The target was an alpha/beta hydrolase fold-3 domain-containing protein from rosids.

Target sequence: MSDHNTSPSNPTITDPYHHLQIIPNPDGTITRDPNRFPNSSPSPDSTNPTPVLSKDMIINRSKKTWVRMFLPSQTIVDSSSTNKLPLVVYFHGGGFINCSASSTVFHDFCSNMVLDLHVVIVSVDYRLAPEHRLPAAYDDAMEVLRWIKTTQEDWLRGYVDYTRCFIMGSSSGANTACHAGLCASQEADNLVPLKIKGLILHHPFIGGVKGLGQR

Starting binder sequence: LADYDLVLIILYPSSTKNLKKRMESYGKQFKSSKIAVYYVPEGGKELPEEDRKYLKERYYFKEIN

Here is the predicted structure of the unmutated complex.
Amino acid sequence: MSDHNTSPSNPTITDPYHHLQIIPNPDGTITRDPNRFPNSSPSPDSTNPTPVLSKDMIINRSKKTWVRMFLPSQTIVDSSSTNKLPLVVYFHGGGFINCSASSTVFHDFCSNMVLDLHVVIVSVDYRLAPEHRLPAAYDDAMEVLRWIKTTQEDWLRGYVDYTRCFIMGSSSGANTACHAGLCASQEADNLVPLKIKGLILHHPFIGGVKGLGQR
Amino acid sequence: LADYDLVLIILYPSSTKNLKKRMESYGKQFKSSKIAVYYVPEGGKELPEEDRKYLKERYYFKEIN
Repeated sequence: MSDHNTSPSNPTITDPYHHLQIIPNPDGTITRDPNRFPNSSPSPDSTNPTPVLSKDMIINRSKKTWVRMFLPSQTIVDSSSTNKLPLVVYFHGGGFINCSASSTVFHDFCSNMVLDLHVVIVSVDYRLAPEHRLPAAYDDAMEVLRWIKTTQEDWLRGYVDYTRCFIMGSSSGANTACHAGLCASQEADNLVPLKIKGLILHHPFIGGVKGLGQR
Repeated sequence: LADYDLVLIILYPSSTKNLKKRMESYGKQFKSSKIAVYYVPEGGKELPEEDRKYLKERYYFKEIN
């Protein structure tokens, strides 16, 4: 009986979350479909013959923010590491409401960027709307920059030239990167030894990026 | 007063809507920085000549083929 209800004024048709294939929950959270934005696991093991290594690091346990770090495998294999690499702090797209640092489209983008540019990347998993509206993502961006400043993580201290750092983002992540860049310029003395040399504001077509990344 | 060595802006055909408004905002926010604009013509979609002229007059501008 209820399976034949085809009311033309179904509330889900006017619900913007329905068009994005996300489900609002009664507690104000949303359920995000992992099949629409599949995830990739990191590849942290330097003994595997992969060209790019990646590993995850919790930044703030209460906020559930974390980063995925990427670096070229050859950097670790070449133990004569006198050549430190530039750093890119990366903010993924997804309209501030979707995706993560582990989403395959952004994982692969970062992995390819490491290969093509020979850089270290810190890809940030920042808090999303509607559960955490702006400025939450902006605050998370600045928290990661301060963490990079002080961390003893070997992938950063051992391989990154802290004087050649860049902030980058794609789509909504470019907005986050822009805001982080403005804040970081005001806070530059407090970010030493981290020196931000530039911003990379990447504006792909959001629908085309999903199609391009899946095709 | 952001003062960076470089602010690099990468544009695609789908991201040129409201180009002048976006670029004016960046120019104001980063007026002490060098701004470079790269256009990537996905699917052979050419940048409108009006937009190309606007970018060339105001920024370091390159089209990626």

All structures and binding effects described here were predicted by computation, and none was measured.

The first mutant, with lysine in place of the binder's Gln29, was predicted to bind better. Both side chains lay against the target's helical Leu182, which suits lysine's long aliphatic stem, but the unchanged contact did not explain the gain. Lys29 became part of the parent sequence.

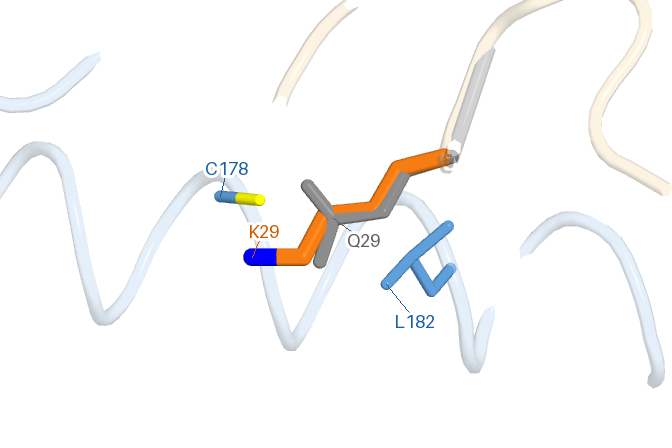
Lysine in place of Gln29 near target Cys178 and Leu182, with the old side chain gray, the new one orange and target residues blue. Dashes in these pictures mark polar contacts in a single prediction; a bond that most other predictions lack is treated as absent in the text.

With threonine in place of Ile9, phenylalanine in place of Leu11, arginine in place of Tyr12 and tyrosine in place of Phe30, predicted affinity fell sharply. The original residues had covered the target's Leu201 through Pro204, along with a hydrophobic patch formed by Cys178, Leu182 and Leu199. The mutant could not be placed reliably on the target, and no single substitution could be blamed.

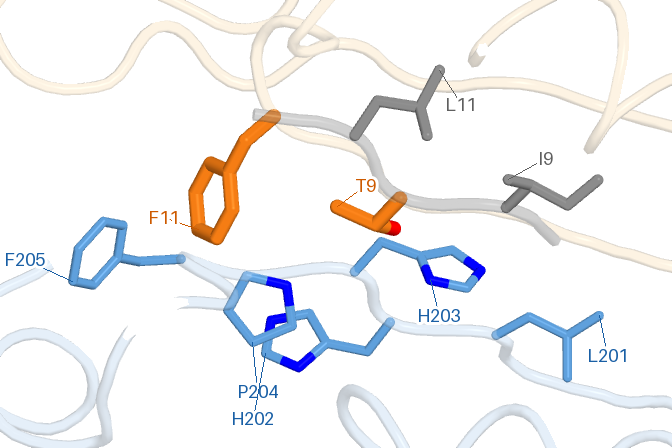
Threonine in place of Ile9 and phenylalanine in place of Leu11, overlaid on the earlier pose beside target Leu201 through Phe205.

Asparagine in place of Arg22, in the binder's first helix, was predicted to be tolerated. Arginine had rested on the target's His203, whereas asparagine met Phe205. Nearby, the binder's Leu11 and Tyr26 picked up target Pro204, while Ser14 lost its hydrogen bond to the Phe205 backbone. These exchanges apparently balanced, and the parent sequence was kept.

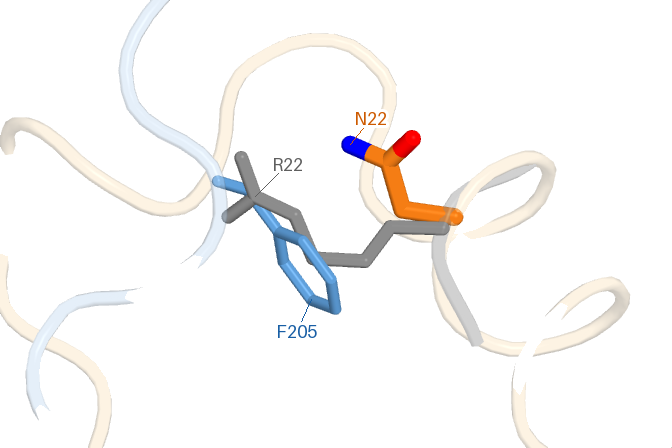
Asparagine in place of Arg22 beside target Phe205, with the old binder overlaid on the new pose.

A mutant combining isoleucine in place of Asp5, threonine in place of Ile9, isoleucine in place of Leu11 and lysine in place of Arg22 was predicted to bind worse. The binder's first strand, which paired with the target's strand through backbone hydrogen bonds, slipped along it, so that Thr9 bonded to target Leu201 and His203 as Ile10 had done. Asp5's salt bridge to target Lys197 was gone, and Lys22 only grazed Phe205. The slip or the lost charge pair may have outweighed the new bonds.

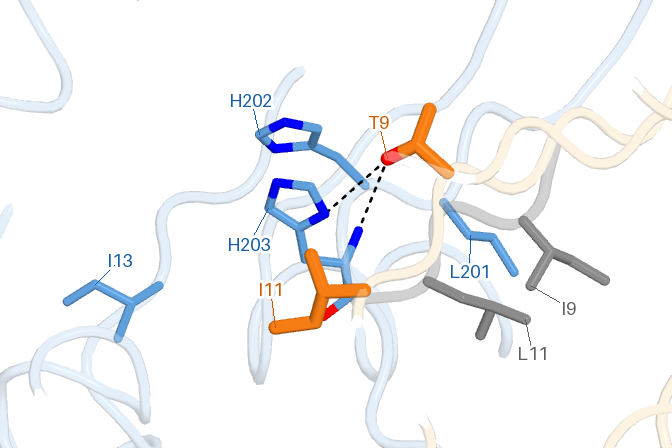
Threonine in place of Ile9 and isoleucine in place of Leu11 near target Leu201, His202 and His203, with the old binder overlaid on the new pose.

Threonine in place of Arg22 left predicted affinity about the same. The short side chain gave up target His203 and found no lasting partner, suggesting that this position contributed little. Arginine stayed for the time being.

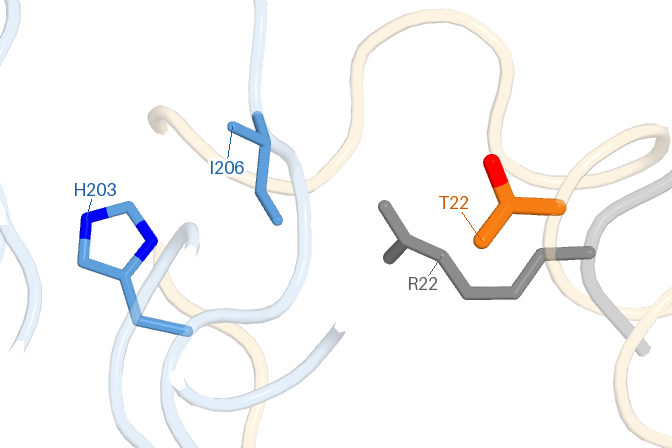
Threonine in place of Arg22, with target His203 and Ile206.

Isoleucine in place of Phe30 was predicted to be severely damaging. From the loop after the binder's first helix, the phenyl ring had spanned target Cys178, Leu182 and Leu199, where a helix meets the strand. Isoleucine kept Cys178 and Leu199 but lost Leu182. Hydrophobicity alone was evidently insufficient, probably because a smaller, branched side chain could not cover the patch as the flat ring did.

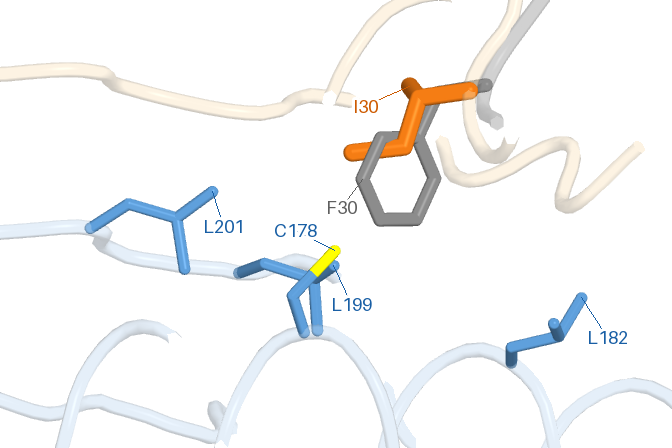
Isoleucine in place of Phe30, with target Cys178, Leu182, Leu199 and Leu201.

Isoleucine in place of Leu6 was predicted to be neutral and was not retained. The backbone hydrogen bond to target Leu199 persisted, joined by one to Lys197. This strand position bound through its main chain, which may explain why a similar side chain served equally well.

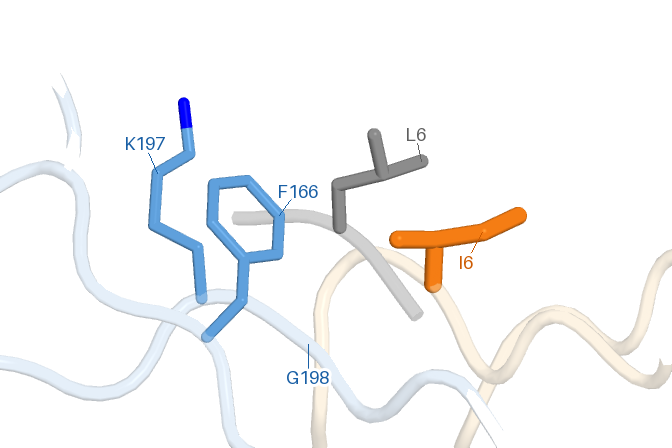
Isoleucine in place of Leu6, with target Phe166, Lys197 and Gly198.

The next mutant carried histidine in place of Leu6, lysine in place of Ile10, glycine in place of Ser15 and tyrosine in place of Phe30, and was predicted to bind far worse. His6 and Lys10 preserved the strand pairing, but Gly15 lost serine's hydrogen bond to target His203, and the binder's Tyr12 came away from His202. Tyr30 bonded to the backbone of target Cys178 and Leu182 but no longer packed against Leu182. A hydroxyl may suit that greasy patch poorly, although tyrosine was never tested alone.

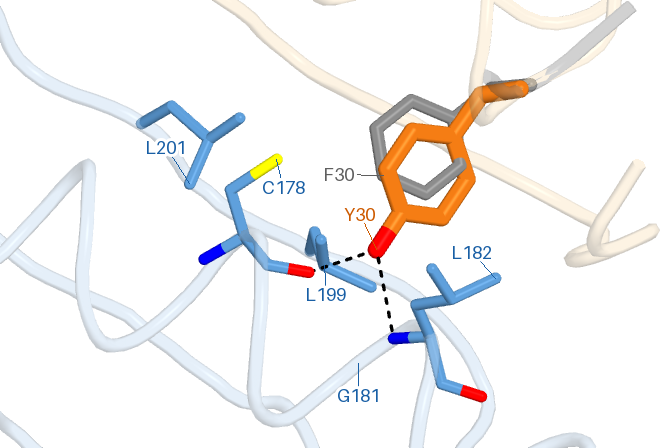
Tyrosine in place of Phe30, with target Cys178, Gly181, Leu182, Leu199 and Leu201.

Predicted affinity rose with aspartate in place of Ser15, in the loop following the binder's first strand. Serine had bonded to the backbone of target His203. Aspartate bonded to the His203 side chain and the Phe205 backbone and packed against both residues, while Ser14 gave up its own bond to Phe205. A carboxylate can accept hydrogen bonds from several directions, which plausibly suited this target loop. Asp15 joined the parent sequence.

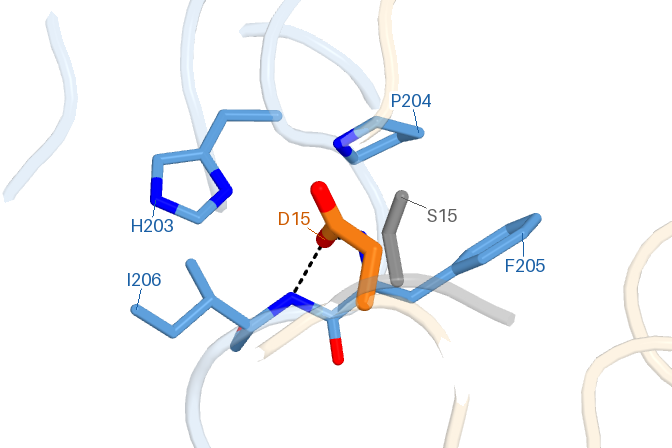
Aspartate in place of Ser15, with target His203, Pro204, Phe205 and Ile206.

Together, asparagine in place of Leu1, phenylalanine in place of Tyr12, tyrosine in place of Asp15 and phenylalanine in place of Tyr26 were predicted to be damaging. Asn1 lost leucine's contact with target Gln186, and Phe12 lacked the hydroxyl to bond with His202. Tyr15 traded aspartate's hydrogen bonds for one to target Ser171, while Phe26 left Pro204 and Phe205 for Ile206. A looser hold on the target loop was a plausible cause, though the individual effects could not be separated.

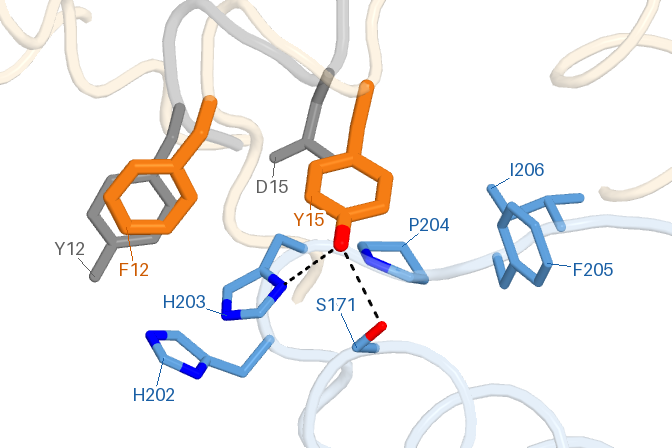
Tyrosine in place of Asp15 and phenylalanine in place of Tyr12, with target Ser171 and His202 through Ile206.

Asparagine in place of Arg22, now alongside Asp15, again made little difference to predicted affinity. Arginine had by then formed a hydrogen bond to the backbone of target Phe205. Asparagine kept only the packing against that residue, so the bond seemed dispensable. The parent sequence was unchanged.

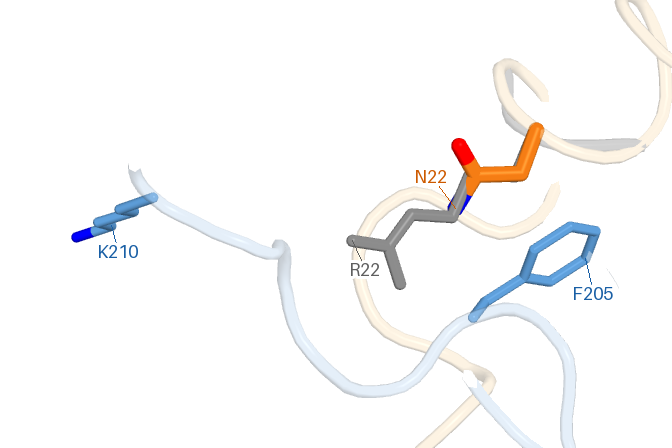
Asparagine in place of Arg22, with target Phe205 and Lys210.

With tryptophan in place of Ile9, the binder was predicted to bind worse. The indole kept isoleucine's contacts with target Leu201 and Pro204 and also reached Ile206. However, the binder's Leu11 lost target Phe205, and Asp15 lost its bond to that residue's backbone. The bulky ring probably disturbed the neighboring contacts.

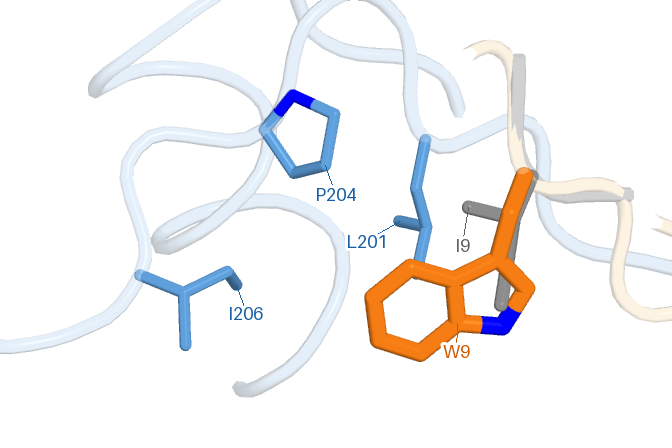
Tryptophan in place of Ile9, with target Leu201, Pro204 and Ile206.

Phenylalanine in place of Tyr38, on the binder's second strand, was predicted to be tolerated but was not carried forward. Neither ring made a persistent contact with the target, consistent with the hydroxyl mattering little.

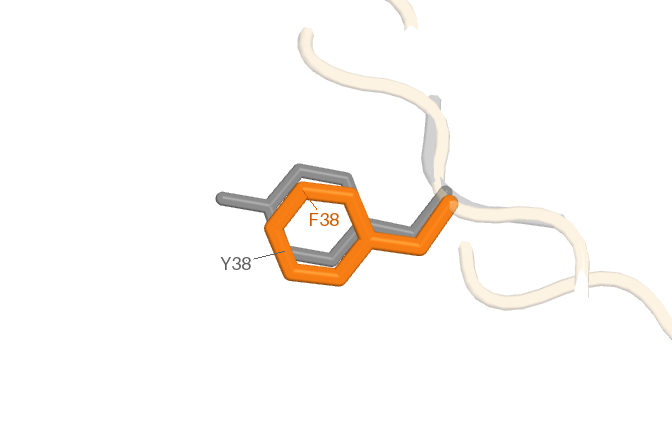
Phenylalanine in place of Tyr38, with no target residue near enough to be drawn.

Valine in place of Ile9, asparagine in place of Arg22, glutamate in place of Ser33 and phenylalanine in place of Tyr38 were jointly predicted to be advantageous. Val9 kept target Pro204 but released Leu201, Asn22 lay against Phe205, and positions 33 and 38 stayed clear of the target. Asn22 and Phe38 had each been neutral alone, which pointed to Val9, Glu33 or the combination, but the contacts offered no clear explanation. All four entered the parent sequence.

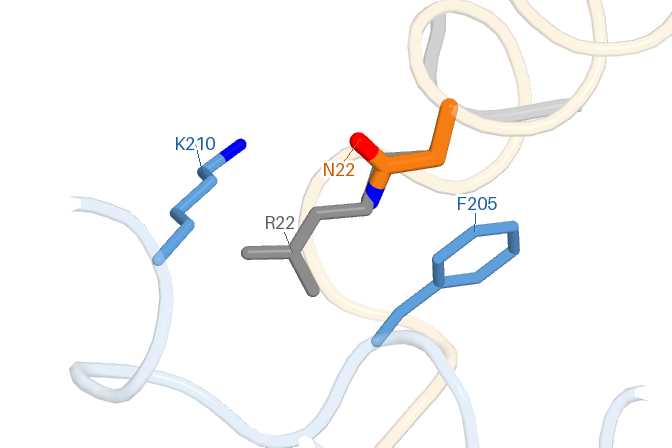
Asparagine in place of Arg22, with target Phe205 and Lys210.

Valine in place of Ile10 produced no appreciable change in predicted affinity. It preserved the backbone hydrogen bonds to target Leu201 and His203 and the packing on His202, so the extra methyl group appeared unimportant. Ile10 was retained.

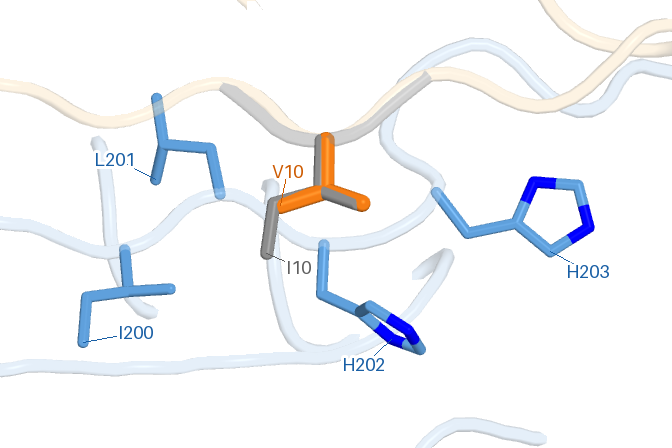
Valine in place of Ile10, with target Ile200, Leu201, His202 and His203.

The best design therefore carried Val9, Asp15, Asn22, Lys29, Glu33 and Phe38. It had a confidently modelled interface and was predicted to bind far better than the starting binder.

Final binder sequence: LADYDLVLVILYPSDTKNLKKNMESYGKKFKSEKIAVFYVPEGGKELPEEDRKYLKERYYFKEIN

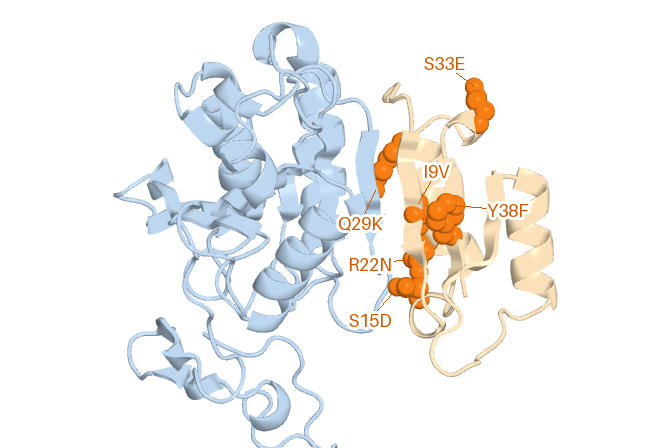
The final complex, with the target pale blue, the binder pale orange and the side chains that differ from the start as orange spheres.

Against this target, the predictions favored a binder strand paired with Lys197 through His203 by the backbones of positions 5, 6, 8 and 10, with leucine or isoleucine at 6 and isoleucine or valine at 10. At one end, the binder's Tyr4, never varied, lay against target Gly181 and Ser185, and Asp5 formed a salt bridge with Lys197. At the other, the binder's Tyr12 hydrogen-bonded to target His202 and Asp15 to the His203 to Ile206 loop, while Leu11, Leu19, Met23 and Tyr26 gathered around Phe205.

The clearest preference was for phenylalanine at binder position 30, over target Cys178, Leu182 and Leu199, and lysine was favored over glutamine beside it at 29. Position 9 suited a compact aliphatic residue, whereas 22 and 38 were permissive. The predictions argued against isoleucine at 30 and tryptophan at 9 and, less certainly because they appeared only in combinations, against tyrosine at 30, threonine at 9 and removing the polar groups at 5, 12 and 15.